The binder covers a surface of a DUF1508 domain-containing protein from Sediminicola that takes in the N-terminal strands, one face of a helix and the C-terminal tail. Nonpolar side chains there lie alongside lysines and glutamates.

Target sequence: MIEIKKYNENVYRFRVTASTGHAILESIDFSNMEDIKNSVTELQASLNERKVFERRTDHSGKFIFQLKNKDGQLIGSSLPYSSEAGMENGIKNLKTYFDTISMFPEL

Starting binder, a helical miniprotein of 88 residues: NEEEEEDLERYELLGEALNEGDRELFAFALSIYIAGVARNPRRLFRMIRFAIRKGVSARFLIRIFRRNLSPRQMREVRRIIRYVLRNQ

The predicted pose of the binder on its target:
Amino acid sequence: MIEIKKYNENVYRFRVTASTGHAILESIDFSNMEDIKNSVTELQASLNERKVFERRTDHSGKFIFQLKNKDGQLIGSSLPYSSEAGMENGIKNLKTYFDTISMFPEL
Amino acid sequence: NEEEEEDLERYELLGEALNEGDRELFAFALSIYIAGVARNPRRLFRMIRFAIRKGVSARFLIRIFRRNLSPRQMREVRRIIRYVLRNQ
Repeated sequence: MIEIKKYNENVYRFRVTASTGHAILESIDFSNMEDIKNSVTELQASLNERKVFERRTDHSGKFIFQLKNKDGQLIGSSLPYSSEAGMENGIKNLKTYFDTISMFPEL
Repeated sequence: NEEEEEDLERYELLGEALNEGDRELFAFALSIYIAGVARNPRRLFRMIRFAIRKGVSARFLIRIFRRNLSPRQMREVRRIIRYVLRNQ
């Protein structure tokens, strides 16, 4: 599920957590909740149409993915995975969550 | 406890959206939290009561909840809303 965390007056993040409670993705810092809403909304509309996931390996051989918006700007990063299959399952779970939640009421 | 602390933080964030008068921001923030509380009748009740006490209309709440809940869950939401409105 997605959680919004406020760290101080101008520092907010969103996190996506697994059913076990551990974080799958943590966002960059945002100044307010409106910027989080706009970022999440844009991602929800684009997750299946564009390469918004950048897959990387670190020096130790761990796998991470980065979530980027349509302009290529970093939105958030995954925790390290010990396998490529684990990372790909994390990406799949993230997409499924965004596909199943309606974040906009009809007007 | 940890559940109560999480809910208090959520209420603060919902209150920020309401203070800004931004219906879309409130709907977004509420939609994120519905999944976390919908399975717990006491947490669901407290969240609905918080929103109604802050002046959110029952009609608006139902529109947001309906998009995120099953018809069975919506029967409970409607029952809670009626109870809260009757007991203001």

Each trial makes substitutions in the parent, the best binder up to that point. All structures and changes in binding come from computation, not measurement.

## Trial 1: E9K, L13F and F28R

In the starting binder, E9 forms a salt bridge with target K5, L13 rests on target I4 and M33, and F28 lies against target I36, K37, V40 and M103. With E9K, L13F and F28R in place, the binder is predicted to underperform the parent by a wide margin. It can no longer be placed reliably on the target. Lysine facing lysine, a bulkier residue at 13 and a charge in a largely nonpolar site could each contribute.

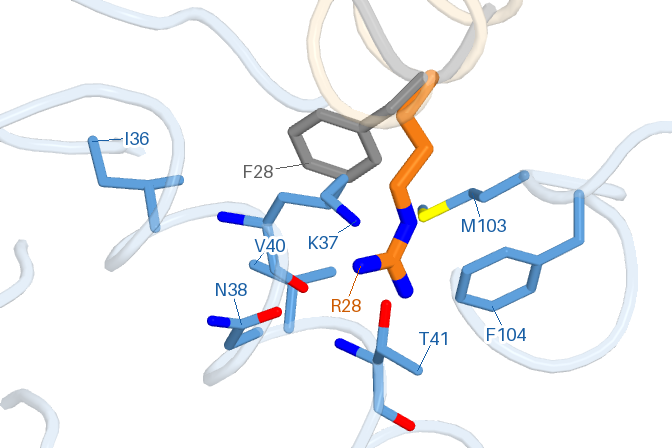
F28R, with the variant overlaid on the parent's pose, shows the old side chain in gray, the new in orange and target residues, including I36, K37, V40 and M103, in blue. These views use one predicted model apiece and draw its polar contacts as dashes; the description keeps to bonds found in a majority of the models.

## Trial 2: L25N

L25N replaces a leucine in binder helix 2 that contacts target M33 and K37. The variant is a far weaker predicted binder than the parent, with no well-defined binding mode. Asparagine is close to leucine in size, so the likely problem is a polar amide set against methionine and the hydrocarbon stem of lysine.

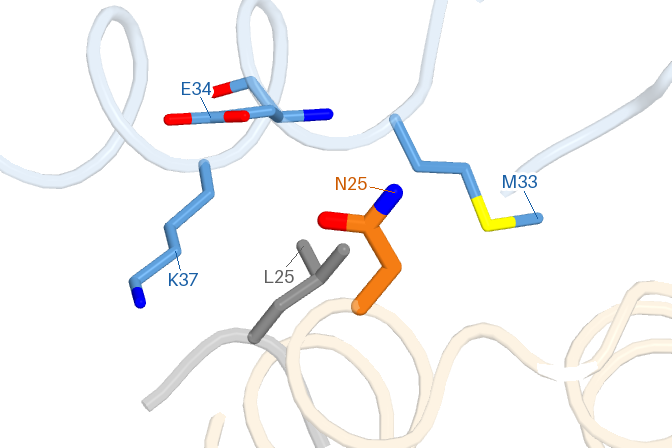
L25N is shown beside target M33, E34 and K37.

## Trial 3: R10L, L25I and S31V

Binder R10 pairs with target E3, L25 meets target M33 and K37, and S31 grazes target S102. The computed affinity of the R10L, L25I and S31V variant, set against the parent, comes out far behind. No dependable complex emerges. Isoleucine keeps position 25 nonpolar but branches nearer the backbone, which may spoil the fit, although either accompanying substitution could be responsible.

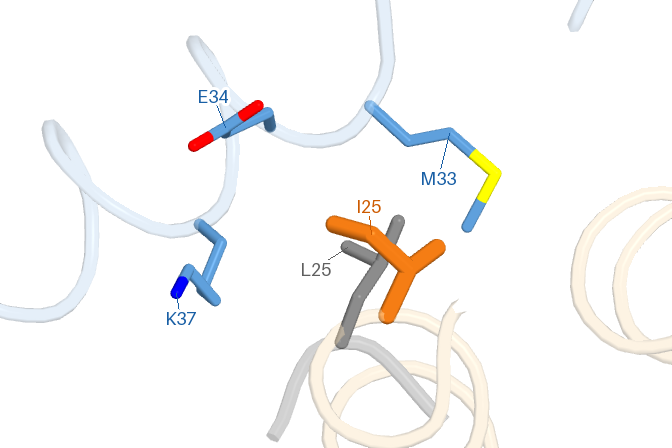
L25I is shown with target M33, E34 and K37.

## Trial 4: E16I, L25G and F28N

Binder E16 makes a salt bridge to target K6 and a hydrogen bond to target Y12, while L25 and F28 cover the target helix. Introduced together, E16I, L25G and F28N give a predicted affinity that is severely compromised. The binder's placement becomes uncertain, plausibly because it gives up polar pairing and much nonpolar surface at once.

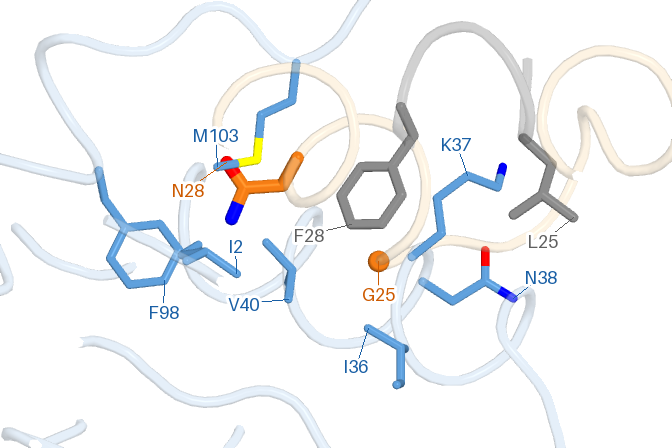
F28N and L25G are overlaid on the parent's pose near target I36, K37, V40 and M103.

## Trial 5: I32L and G36Q

In binder helix 2, I32 contacts I2 and I4 of the target's first strand, and G36 only brushes target M1. With I32L and G36Q in place, the binder is predicted to outbind the parent, and both are carried forward.

L32 keeps the strand contacts and also reaches target I101, while Q36 settles against target M1. Elsewhere, binder Y33 gains a hydrogen bond to the backbone of target I4, and binder R10 loses its salt bridge to target E3. Fuller packing probably accounts for the gain, but neither substitution can be credited alone.

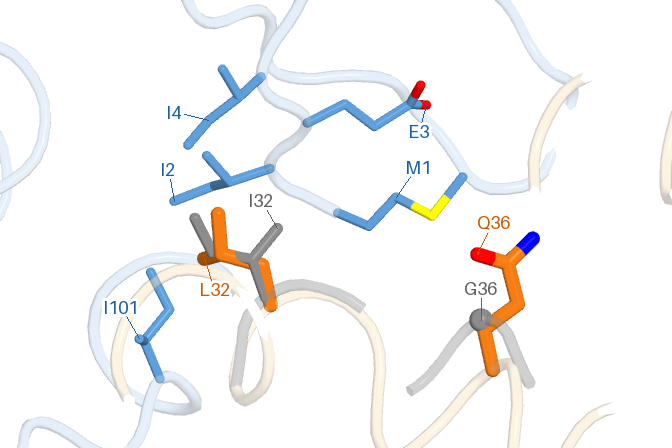
I32L and G36Q are shown with target M1, I2, I4 and I101.

## Trial 6: E16Y and L32V

E16Y replaces the glutamate that engages target K6, Y12 and M33, and L32V shortens the leucine touching target I2, I4 and I101. This variant is expected to bind far more weakly than the parent, and its position on the target is unresolved. Tyrosine cannot keep the salt bridge, and valine may be too short to span the nonpolar patch. Either could matter.

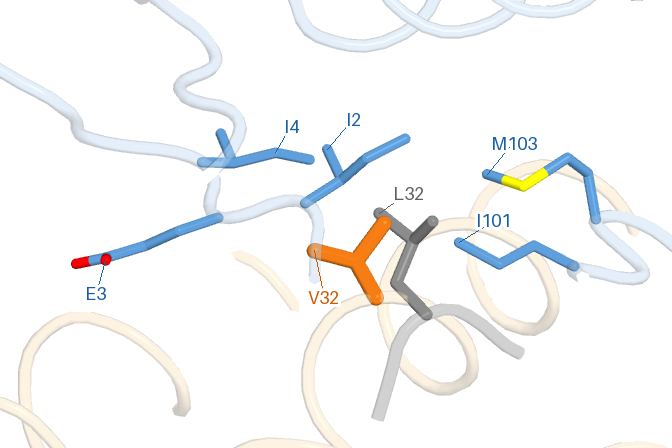
L32V is shown among target I2, I4, I101 and M103.

## Trial 7: L8E

L8E puts a charge in binder helix 1, where the leucine has no lasting contact with the target. The modelled affinity comes out about even with that of the parent, which is retained. The glutamate finds no stable partner either, consistent with a position outside the interface.

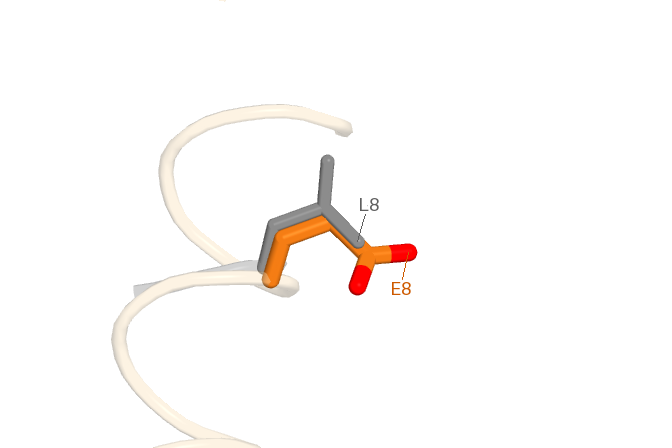
L8E is shown with no target residue near enough to draw.

## Trial 8: E20S, E24S and A35Q

Binder E24 forms a salt bridge with target K37, whereas E20 and A35 make no persistent contact. Introduced into the binder, E20S, E24S and A35Q give an improved predicted affinity, and the variant becomes the parent.

S24 hydrogen bonds to the backbone of target L107, while S20 and Q35 remain unengaged. The new bond may help, as may reduced negative charge near target E34, which already has binder D22 close by. The contributions cannot be separated.

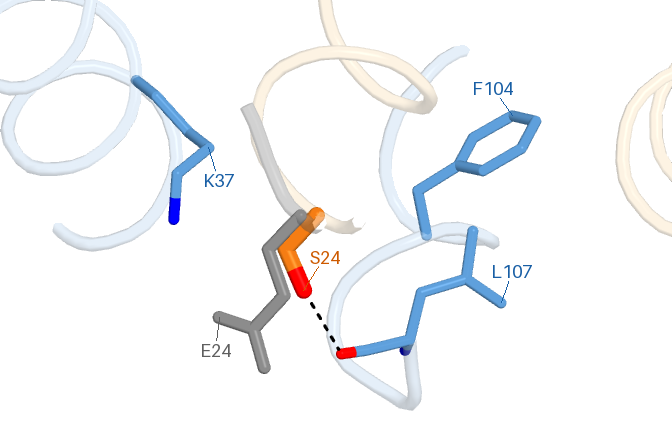
E24S is shown with target K37, F104 and L107.

## Trial 9: R67K

R67, in binder helix 4, leans on target F104. With R67K in place, the binder is predicted to roughly match the parent, so arginine stays. The lysine contacts target S102 and F104, with hydrogen bonds from its own backbone to S102 and to the backbone of target M103. The salt bridge from binder R10 to target E3 also returns. These additions bring no clear benefit, and either long, basic side chain seems to serve.

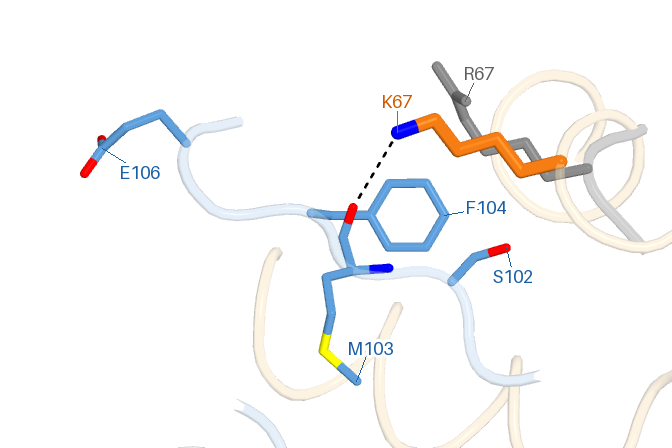
R67K is shown beside target S102, M103, F104 and E106.

## Trial 10: R10Q

R10Q replaces an arginine in binder helix 1 that only skims target E3 in the parent. The variant is a stronger predicted binder and is carried forward. Q10 hydrogen bonds to the backbone of target I4, while binder R63 loses its packing against target L107. A shorter, neutral amide probably suits the exposed strand backbone better than a flexible arginine without a firm partner.

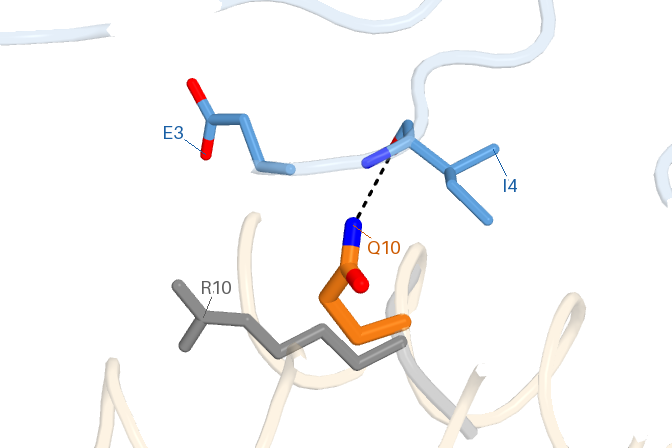
R10Q is shown with target E3 and I4.

## Trial 11: R23P

R23, at the start of binder helix 2, rests against target L107. The computed affinity of the R23P variant comes out behind that of the parent. Proline makes no sustained contact with the target, suggesting that its compact ring cannot replace the reach of arginine. It may also alter the local backbone.

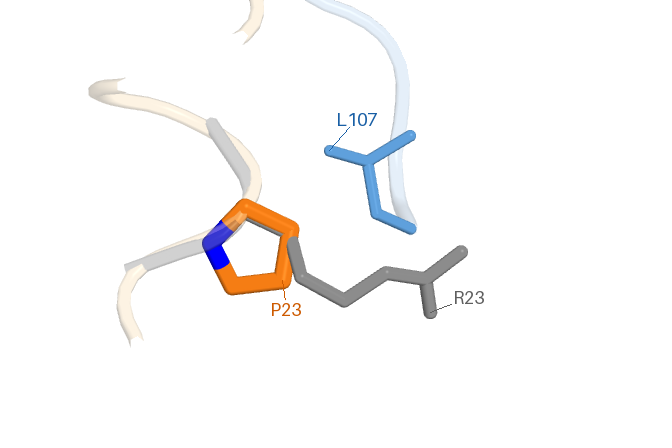
R23P is shown near target L107.

## Trial 12: R23P and Q88N

R23P again replaces the arginine touching target L107, now with Q88N at the binder's C terminus, which has no regular target partner. Together they give a compromised predicted affinity. P23 just grazes L107, N88 stays free, and binder Q36 gains contact with target E3. The previous trial makes proline the likely cause.

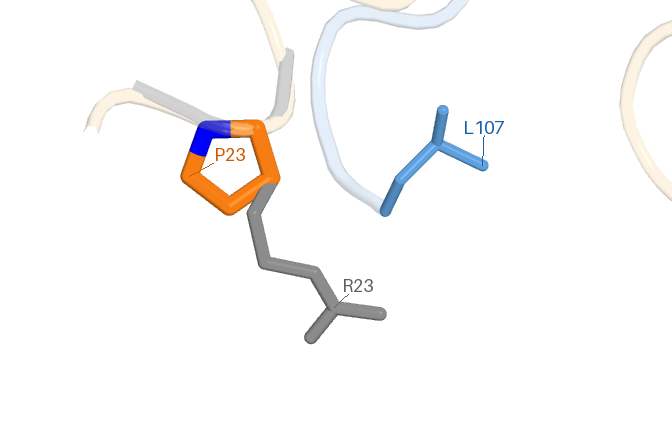
R23P in this double variant is shown with target L107.

## Trial 13: Y33F, F65A and V77A

Y33, F65 and V77 lie in binder helices 2, 4 and 5, and none consistently touches the target in the current parent. With Y33F, F65A and V77A in place, the binder is predicted to underperform the parent.

The replacements do not engage the target either, although binder E9 gains packing against target K5 and a hydrogen bond to the backbone of target K6. The contacts do not explain the loss. The alanines may loosen packing within the binder.

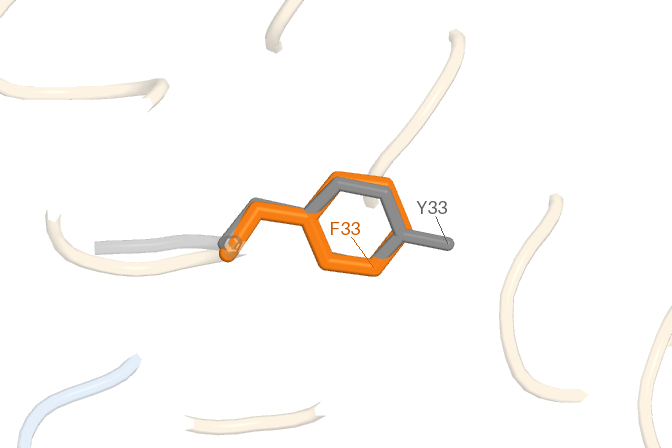
Y33F is shown with no target residue within drawing range.

## Trial 14: L25Q, A27E and L32Y

Binder L25 contacts target M33, E34 and K37, A27 meets target F104, and L32 lies on target I2, I4 and I101. The binder with L25Q, A27E and L32Y is expected to be far weaker than the parent, and no reliable bound arrangement is found. A polar amide at 25 recalls L25N, but a charge beside F104 or crowding by tyrosine could also be at fault.

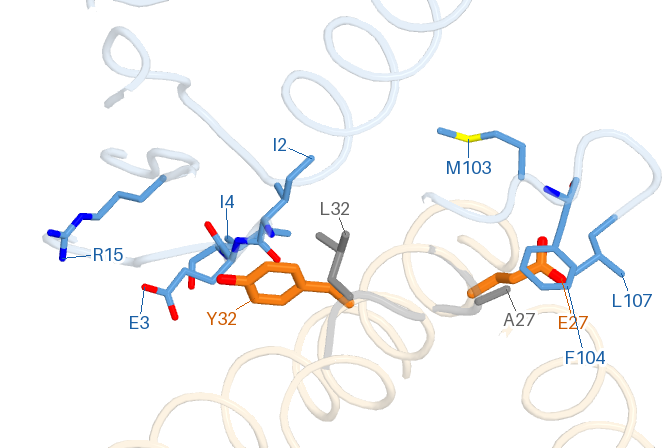
L32Y and A27E are overlaid on the parent's pose near target I2, I4, M103 and F104.

## Trial 15: R23P and L85A

R23P removes the arginine lying against target L107, and L85A trims a leucine in binder helix 5 that has no stable target contact. The variant's predicted affinity, set against the parent, comes out behind. Neither new residue holds a contact with the target. Proline could account for this, leaving the effect of L85A unknown.

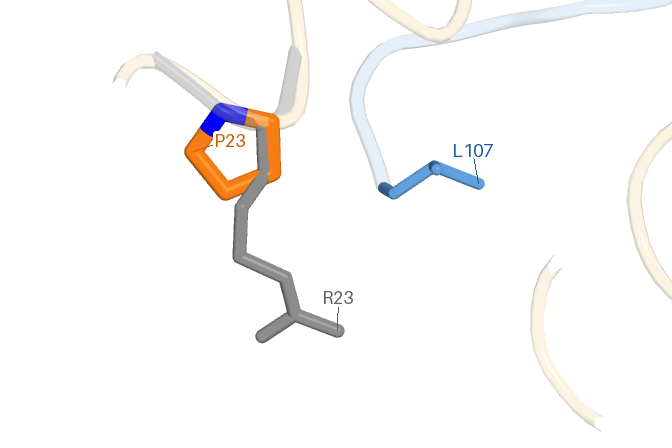
R23P in this variant is shown alongside target L107.

## Trial 16: K54N

K54, in binder helix 3, has no lasting target contact. Introduced into the binder, K54N gives a reduced computed affinity, and the parent stands. N54 is likewise unengaged, while binder I64 gains contact with target P105. These contacts leave the decline unexplained, though asparagine's low helix propensity may play a part.

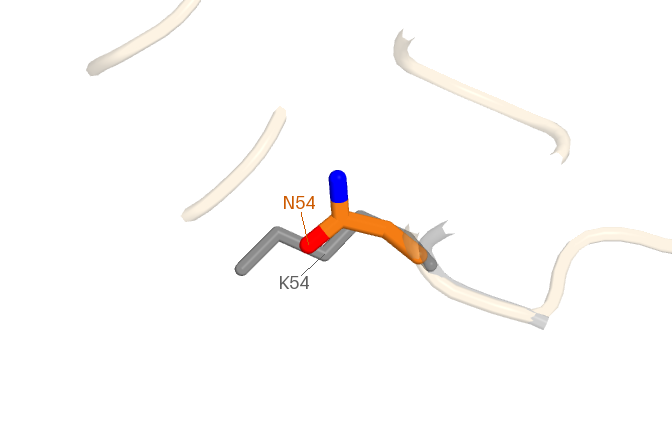
K54N is shown with no target residue close enough to appear.

## What the target wants from a binder

The best design is the one from trial 10, carrying R10Q, E20S, E24S, I32L, A35Q and G36Q. It is predicted to bind far better than the starting design, with a confidently modelled interface.

Final sequence: NEEEEEDLEQYELLGEALNSGDRSLFAFALSLYIQQVARNPRRLFRMIRFAIRKGVSARFLIRIFRRNLSPRQMREVRRIIRYVLRNQ

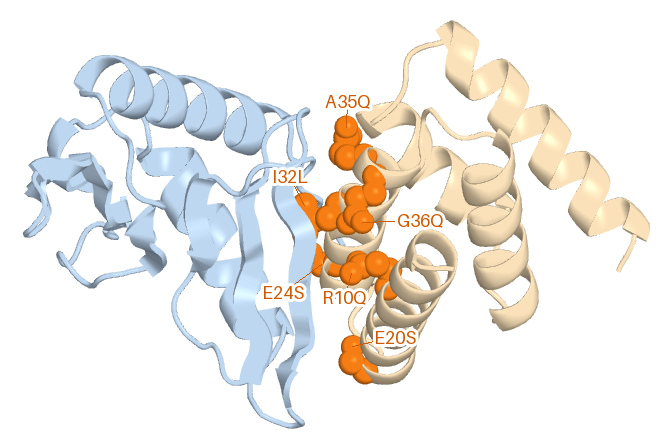
The final complex is shown with the target in pale blue, the binder in pale orange and side chains that differ from the start as orange spheres.

The predictions favor a nonpolar center built on binder helix 2. L25 and F28 cover the target helix, and L32 spans target I2, I4 and I101, supported by binder L13 and A27. The evidence is most direct for leucine at 25, since the other positions change only in combination.

Around this center, the favored design matches polar groups to the target strands. Binder E9 and E16 pair with target K5 and K6, glutamine at 10 bonds to the backbone of target I4, and glutamine at 36 covers target M1. The target's tail is held by binder R23 and by F60, R63, I64, R67 and N68 of helix 4, with lysine about as good as arginine at 67.

The predictions argue against proline at 23 and a polar side chain at 25, and, less directly, against added charge or altered size elsewhere in the center. They also suggest caution away from the interface, where L8E is tolerated but K54N and the combination of Y33F, F65A and V77A lower the expected affinity.